Mutating a nanobody against a polymerase beta nucleotidyltransferase domain

The surface covered by the starting nanobody ran across several strands of the target and onto the neighboring loops and helices, mixing hydrophobic side chains with charged ones. The target was a polymerase beta nucleotidyltransferase domain-containing protein from Candidatus Atribacteria bacterium RBG_16_35_8. All structures and effects on binding described here came from computer prediction, not from experiment.

Target sequence: MKATAVYKKREEEILDKIVSLLKEDIKPNRILLFGSRAVGKYNPGSDFDIAVDGKKIDVRRMRELKEKLEEVLGLHKVDIIFLESVDKEFENIILRRGKILYERCT

Starting nanobody: QVQLVESGGGLVQAGGSLRLSCAASGYTYSIYYYGWFRQAPGKEREGVAAMLTVSGTTLYADSVKGRFTISRDKGKNTVYLQMDSLKPEDTATYYCAADSLSSGGPRYDHWGQGTQVTVSS

Predicted structure:
Amino acid sequence: MKATAVYKKREEEILDKIVSLLKEDIKPNRILLFGSRAVGKYNPGSDFDIAVDGKKIDVRRMRELKEKLEEVLGLHKVDIIFLESVDKEFENIILRRGKILYERCT
Amino acid sequence: QVQLVESGGGLVQAGGSLRLSCAASGYTYSIYYYGWFRQAPGKEREGVAAMLTVSGTTLYADSVKGRFTISRDKGKNTVYLQMDSLKPEDTATYYCAADSLSSGGPRYDHWGQGTQVTVSS
């Protein structure tokens, strides 16, 4: 397996764990990946930029969630933003450039 | 209480540059991202630039992309907006904002008082 394929498989495993944790703790409508990883301009050490379409949680719950995420992220870091907290123009940019990782079925 | 104080606004001729600063203080919890916003008289407030604090990922409105640069001095908790190639259309009050992800608070739960930028033709 080429080094690129190993990094891609590792990335997918990390994203699956991120999605599972966010679904449990936040119960969002959608989870998106954005930033360098979403557009394919990343290196193996790049952080994960995650956008959540869901209700903003308080700082205590966010800290607890980040502790759980650190257990699955290894040396990587995650930025989590809530779409309800950003301006409409920035929300549109994230939606245009992001990849949907999870979307709740109706 | 988080306090944000903007500075660096003023009057400048078209084609000129200004650097806005936003000093953050009083925080007791992590700030997850910063934003710069602007509002001209009679217009709705609009987002200009944002920065995620961990990754450093930046977002720009299409109207300022390539001309404005958001940056941060982690040691001083200061966020900057470098504004180059200014146009009369950039005339507005500029606001710094931060989101700490407090539950029950407004979007961007911390805002500065604003600094005026006027670009003359």

Residues were numbered sequentially along each chain, without an antibody numbering scheme. Each mutant was compared with the parent, meaning the best design up to that point.

Leu59Gln, in CDR2, was predicted to bind worse than the starting design. The leucine had rested against Phe90 and Ile94 on a target helix, and the mutant could not be placed reliably. A polar amide was probably a poor partner for that hydrophobic patch.

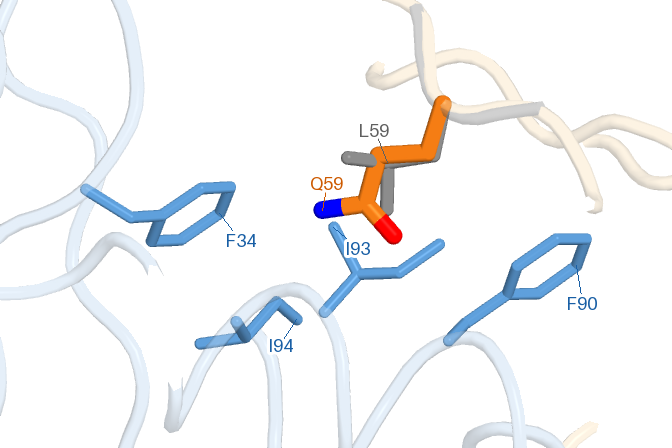
Leu59Gln, laid onto the parent's pose near target Phe90 and Ile94, with the old side chain in gray, the new one in orange and target residues in blue. The close-ups each come from a single predicted structure, whose polar contacts are dashed; the text counts only contacts that most of the models share.

Arg107Glu, in CDR3, underperformed in silico. The arginine had lain against target Glu84 and Ser85 and hydrogen-bonded to the Glu84 backbone. The mutant's pose was uncertain, but a negative charge near target Glu84 and Asp87 could have been repelled.

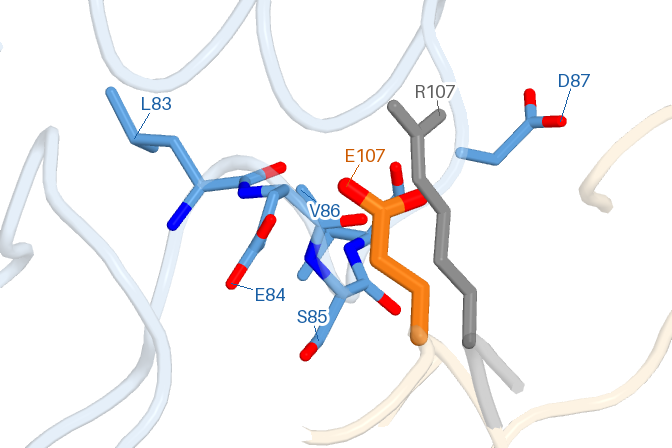
Arg107Glu, laid onto the parent's pose near target Glu84, Ser85 and Asp87.

For Tyr108His, also in CDR3, the predicted effect was positive, and this mutant became the parent. The tyrosine had packed against target Ser85, whereas the histidine only grazed Ser85 and Asp87. Binder Tyr33 lost its hydrogen bond to the target's Ser85 backbone, binder Asp99 its salt bridge to target Lys56, and binder Arg107 its packing against target Glu84. These losses did not explain the gain.

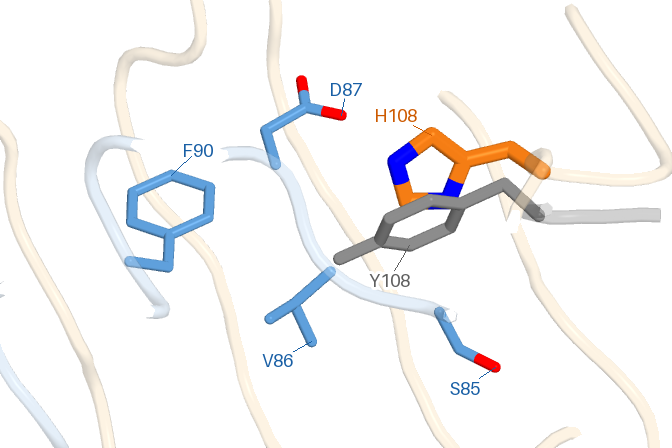
Tyr108His beside target Ser85 and Asp87.

Tyr32Asn, in CDR1, was superior by the score and was carried forward. In the parent, the tyrosine had leaned on target Ile81, while the asparagine found no lasting partner. Binder Tyr33 also left target Val86, and binder Leu101 left target Val59. The ring was evidently dispensable, though the contacts gave no reason for the improvement.

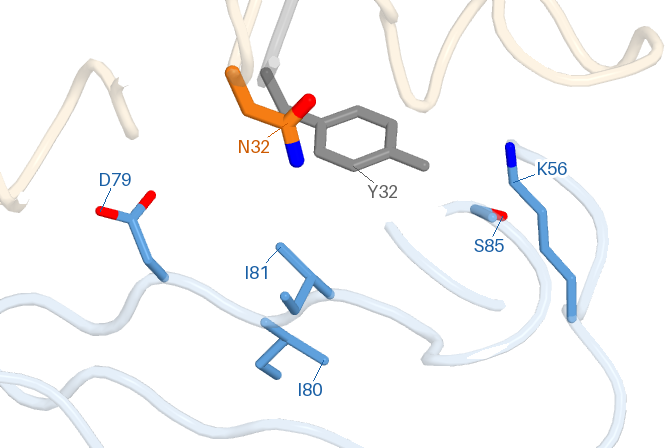
Tyr32Asn near target Ile80, Ile81 and Ser85.

Thr57Asn, in CDR2, was predicted to destabilize the complex. The threonine had both hydrogen-bonded to and packed against Asp49 on a target strand. Asparagine kept only the hydrogen bond, suggesting that the close fit mattered as well as polarity.

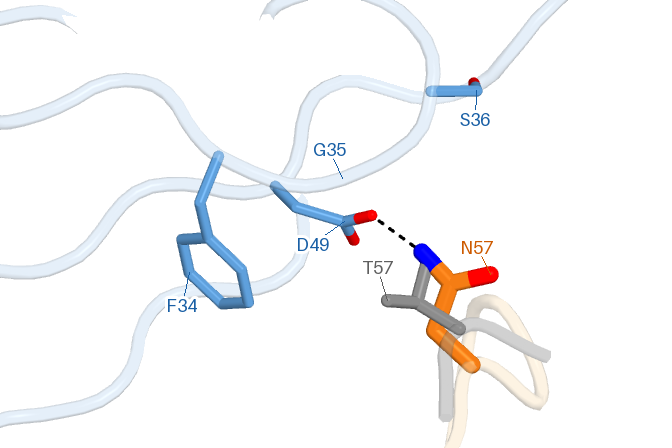
Thr57Asn beside target Phe34 and Asp49.

Asp99Gly, in CDR3, outperformed the parent in silico and replaced it. The aspartate had by then only brushed target Ser85, and the glycine made no persistent contact. However, binder Leu101 gained a backbone-to-backbone hydrogen bond with target Phe82, and binder Arg107 formed a salt bridge with target Asp87. Glycine's flexibility, or the removal of a negative charge, may have let the loop settle more closely.

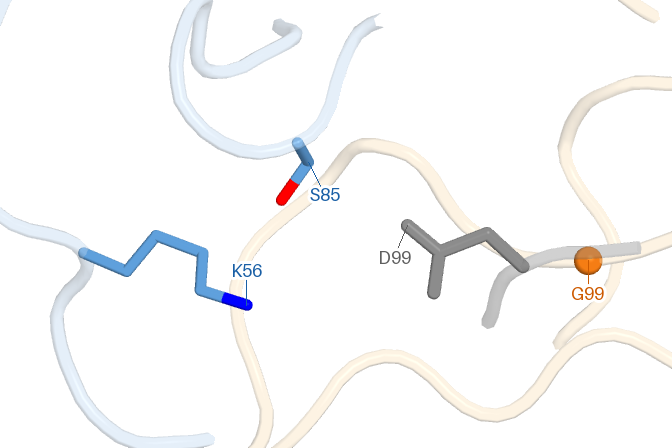
Asp99Gly near target Lys56 and Ser85.

Thr57Leu was predicted to bind much worse. In this parent, the threonine touched target Phe34 and Asp49 and hydrogen-bonded to the latter. Leucine packed against target Phe34 and Gly35 but could not supply that bond, and binder Leu59 lost its contact with target Ile94. Together with the asparagine result, this suggested a site suited to a compact hydroxyl-bearing residue.

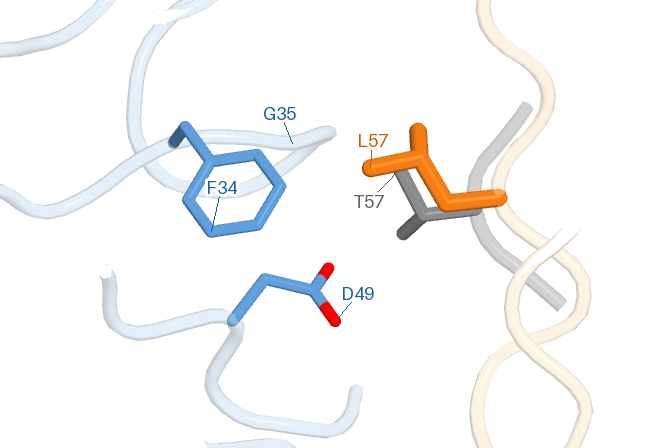
Thr57Leu among target Phe34, Gly35 and Asp49.

Arg107Asn proved inferior by the score. The arginine now packed against target Ser85, hydrogen-bonded to its backbone and paired with target Asp87. Asparagine held none of these contacts, presumably because it lacked both the reach and the positive charge.

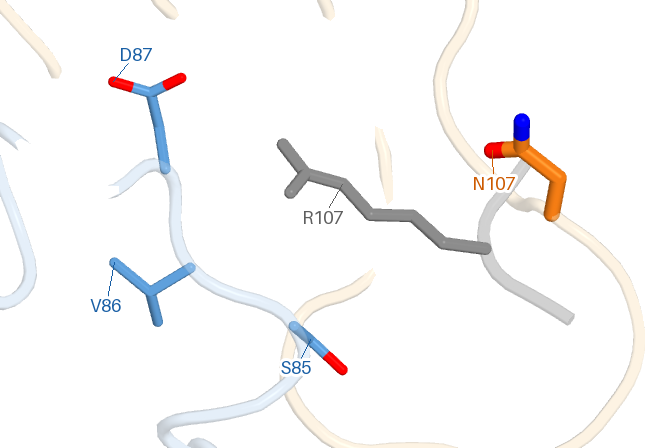
Arg107Asn near target Ser85, Val86 and Asp87.

The predicted effect of Ser55Gly, in CDR2, was strongly negative. The serine had hydrogen-bonded to target Asp49 and Asp79, with its backbone also bonding to Asp79. No dependable pose emerged for the mutant. Losing the hydroxyl probably removed an anchor between the carboxylates, and glycine may also have loosened the loop.

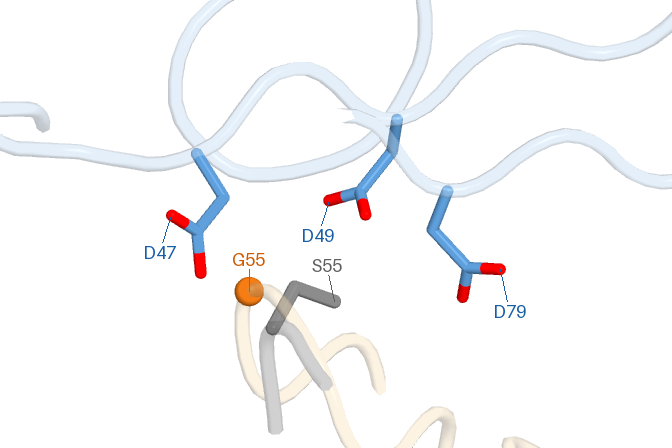
Ser55Gly near target Asp47, Asp49 and Asp79.

Leu59Tyr underperformed badly in silico. The leucine's contacts with target Phe90 and Ile94 gave way to a complex that could not be modelled with confidence. A larger, rigid ring with a polar tip may have fitted poorly where an aliphatic side chain had sat.

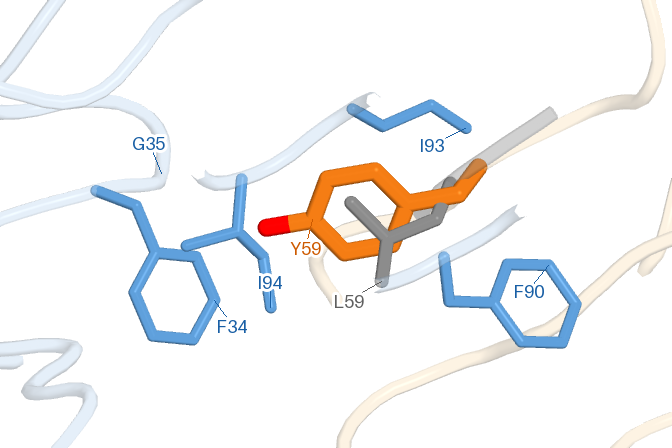
Leu59Tyr near target Phe34, Phe90 and Ile94.

Leu59Gln, repeated on the current parent, was predicted to destabilize the complex severely. Again the leucine that had covered target Phe90 and Ile94 was gone, and again the pose was unreliable. The intervening mutations had apparently not relieved the need for a nonpolar residue here.

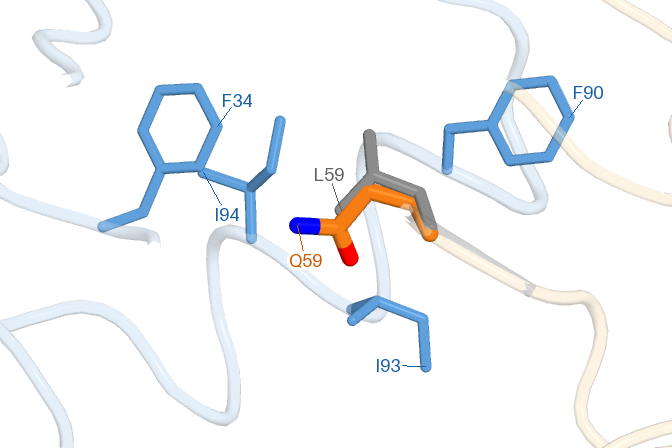
Leu59Gln, laid onto the parent's pose beside target Phe90, Ile93 and Ile94.

With Arg107Gln, the nanobody was predicted to bind worse. Glutamine, although longer than asparagine, kept none of the arginine's contacts with target Ser85 and Asp87. A new hydrogen bond from the backbone of binder Ser103 to target Lys56 did not compensate. All the replacements tried here were consistent with a preference for a long, positive side chain.

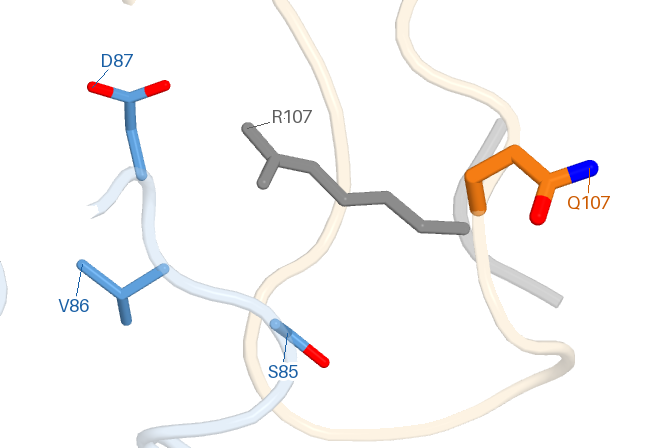
Arg107Gln near target Ser85, Val86 and Asp87.

Leu101Val, in CDR3, was far inferior by the score. Like leucine, valine packed against target Ile81 and Ser85 and kept the backbone bond to target Phe82, and it also touched target Val86. Binder Arg107 gained contact with Val86 too, but lost its salt bridge to target Asp87. The shorter side chain may have shifted the loop at the expense of that charge pair, although the local contacts alone did not explain so large a drop.

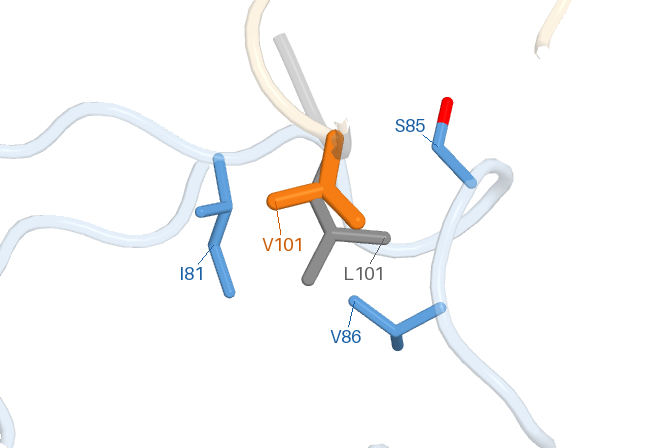
Leu101Val against target Ile81, Ser85 and Val86.

Ala50Gly, in CDR2, had a large negative predicted effect. The alanine's methyl group had pressed against target Phe90, which glycine scarcely reached, and the salt bridge from binder Arg107 to target Asp87 disappeared. Removing the methyl probably left a gap beside the aromatic ring.

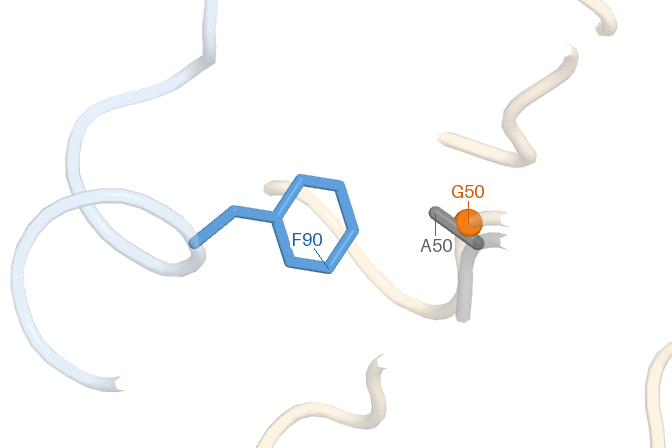
Ala50Gly beside target Phe90.

Ala50Leu left predicted binding about unchanged, so the parent stayed. Leucine packed against target Phe90 as alanine had. The position seemed to need some nonpolar side chain, with no clear reward for extra bulk.

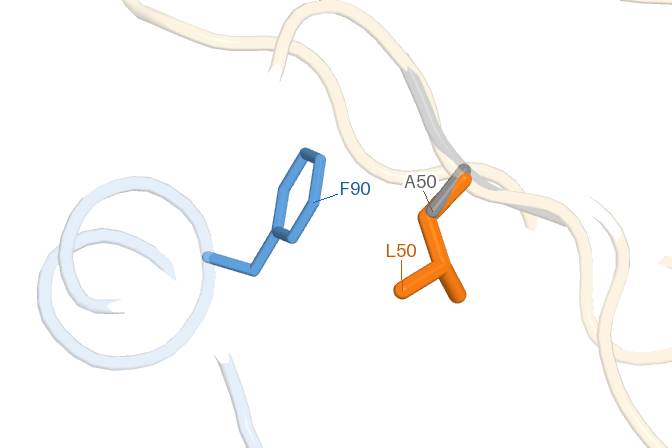
Ala50Leu beside target Phe90.

Leu101Ser was predicted to bind far worse. Serine hydrogen-bonded to the backbone of target Ile80 but gave up the leucine's packing against target Ile81 and Ser85 and its backbone bond to target Phe82. Binder Tyr33 came into contact with Ile81, while binder Arg107 lost its pairing with target Asp87. A small polar residue probably left this largely hydrophobic site underfilled.

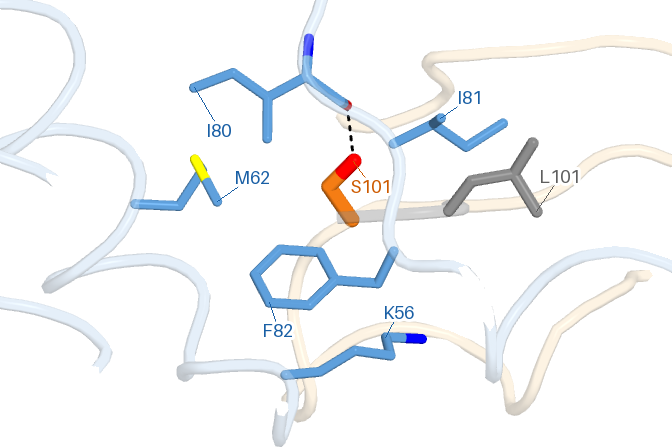
Leu101Ser near target Ile80, Ile81 and Phe82, with the parent laid onto the mutant's pose.

Ser102Arg, in CDR3, underperformed in silico. The serine had only skimmed target Lys66, Ile80 and Phe82. Arginine packed against Ile80 and formed a salt bridge with target Asp79, but it lay close to the positive Lys66, and binder Ser55 lost its side-chain and backbone bonds to Asp79. The new charge pair seemed to cost more than it brought by displacing an existing partner.

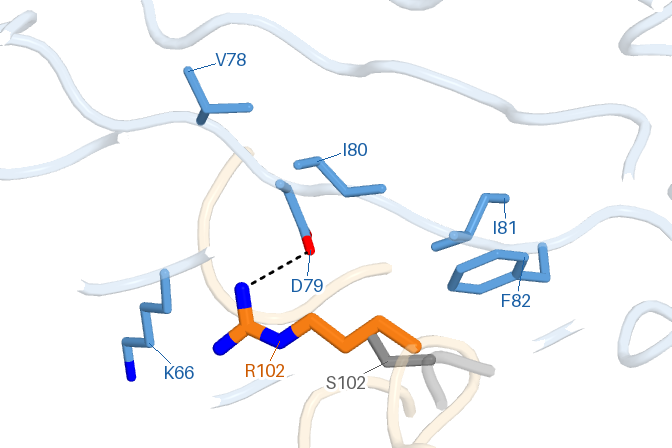
Ser102Arg among target Lys66, Asp79 and Ile80.

Leu101Trp was predicted to stabilize the complex and was kept. Tryptophan preserved the leucine's packing against target Ile81 and Ser85 and the backbone bond to target Phe82. It also reached target Val86 and Phe90 and hydrogen-bonded to the Ser85 backbone. The broad indole, with its hydrogen-bond donor, probably filled a site for which valine and serine had been too small.

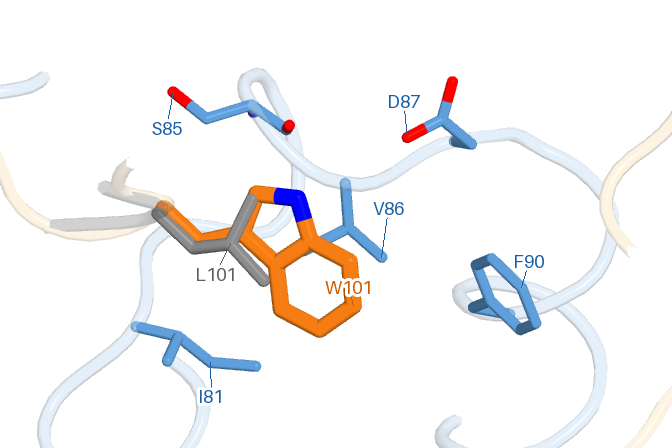
Leu101Trp against target Ile81, Ser85, Val86 and Phe90.

The best design overall was Tyr32Asn+Asp99Gly+Leu101Trp+Tyr108His. It was predicted to bind far better than the starting nanobody, and its interface was modelled with confidence.

Final nanobody: QVQLVESGGGLVQAGGSLRLSCAASGYTYSINYYGWFRQAPGKEREGVAAMLTVSGTTLYADSVKGRFTISRDKGKNTVYLQMDSLKPEDTATYYCAAGSWSSGGPRHDHWGQGTQVTVSS

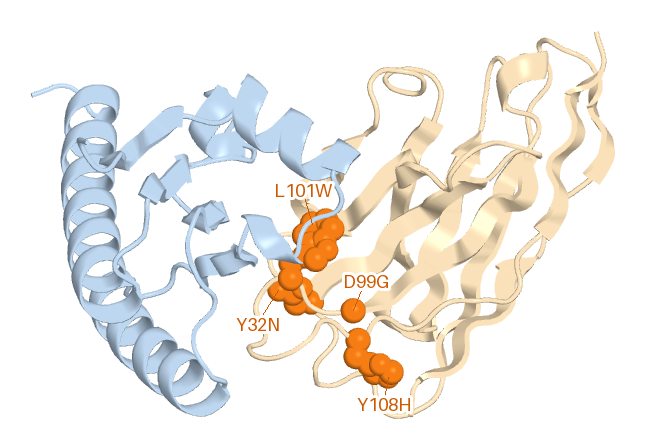
The whole final complex, with the target in pale blue, the binder in pale orange and the side chains that differ from the start as orange spheres.

Taken together, the predictions favored a binder that covered the target's hydrophobic surface from Ile81 and Val86 to Phe90 and Ile94. That called for a large aromatic residue at binder position 101, with its backbone bonded to target Phe82, leucine at 59, and alanine or leucine at 50. On the acidic side, they favored the compact hydroxyl-bearing binder residues Ser55 and Thr57 facing target Asp49 and Asp79, and the long, positive binder Arg107 reaching target Ser85 and Asp87. Binder positions 32, 99 and 108 did better with smaller residues that made little direct contact.

The changes to avoid, by these predictions, were shrinking binder position 101, putting glycine at 50 or 55, using glutamine or tyrosine at 59, enlarging Thr57, and neutralizing or reversing the charge at 107. Arginine at binder position 102 was also disfavored, apparently because it crowded target Lys66 and competed with binder Ser55 for target Asp79.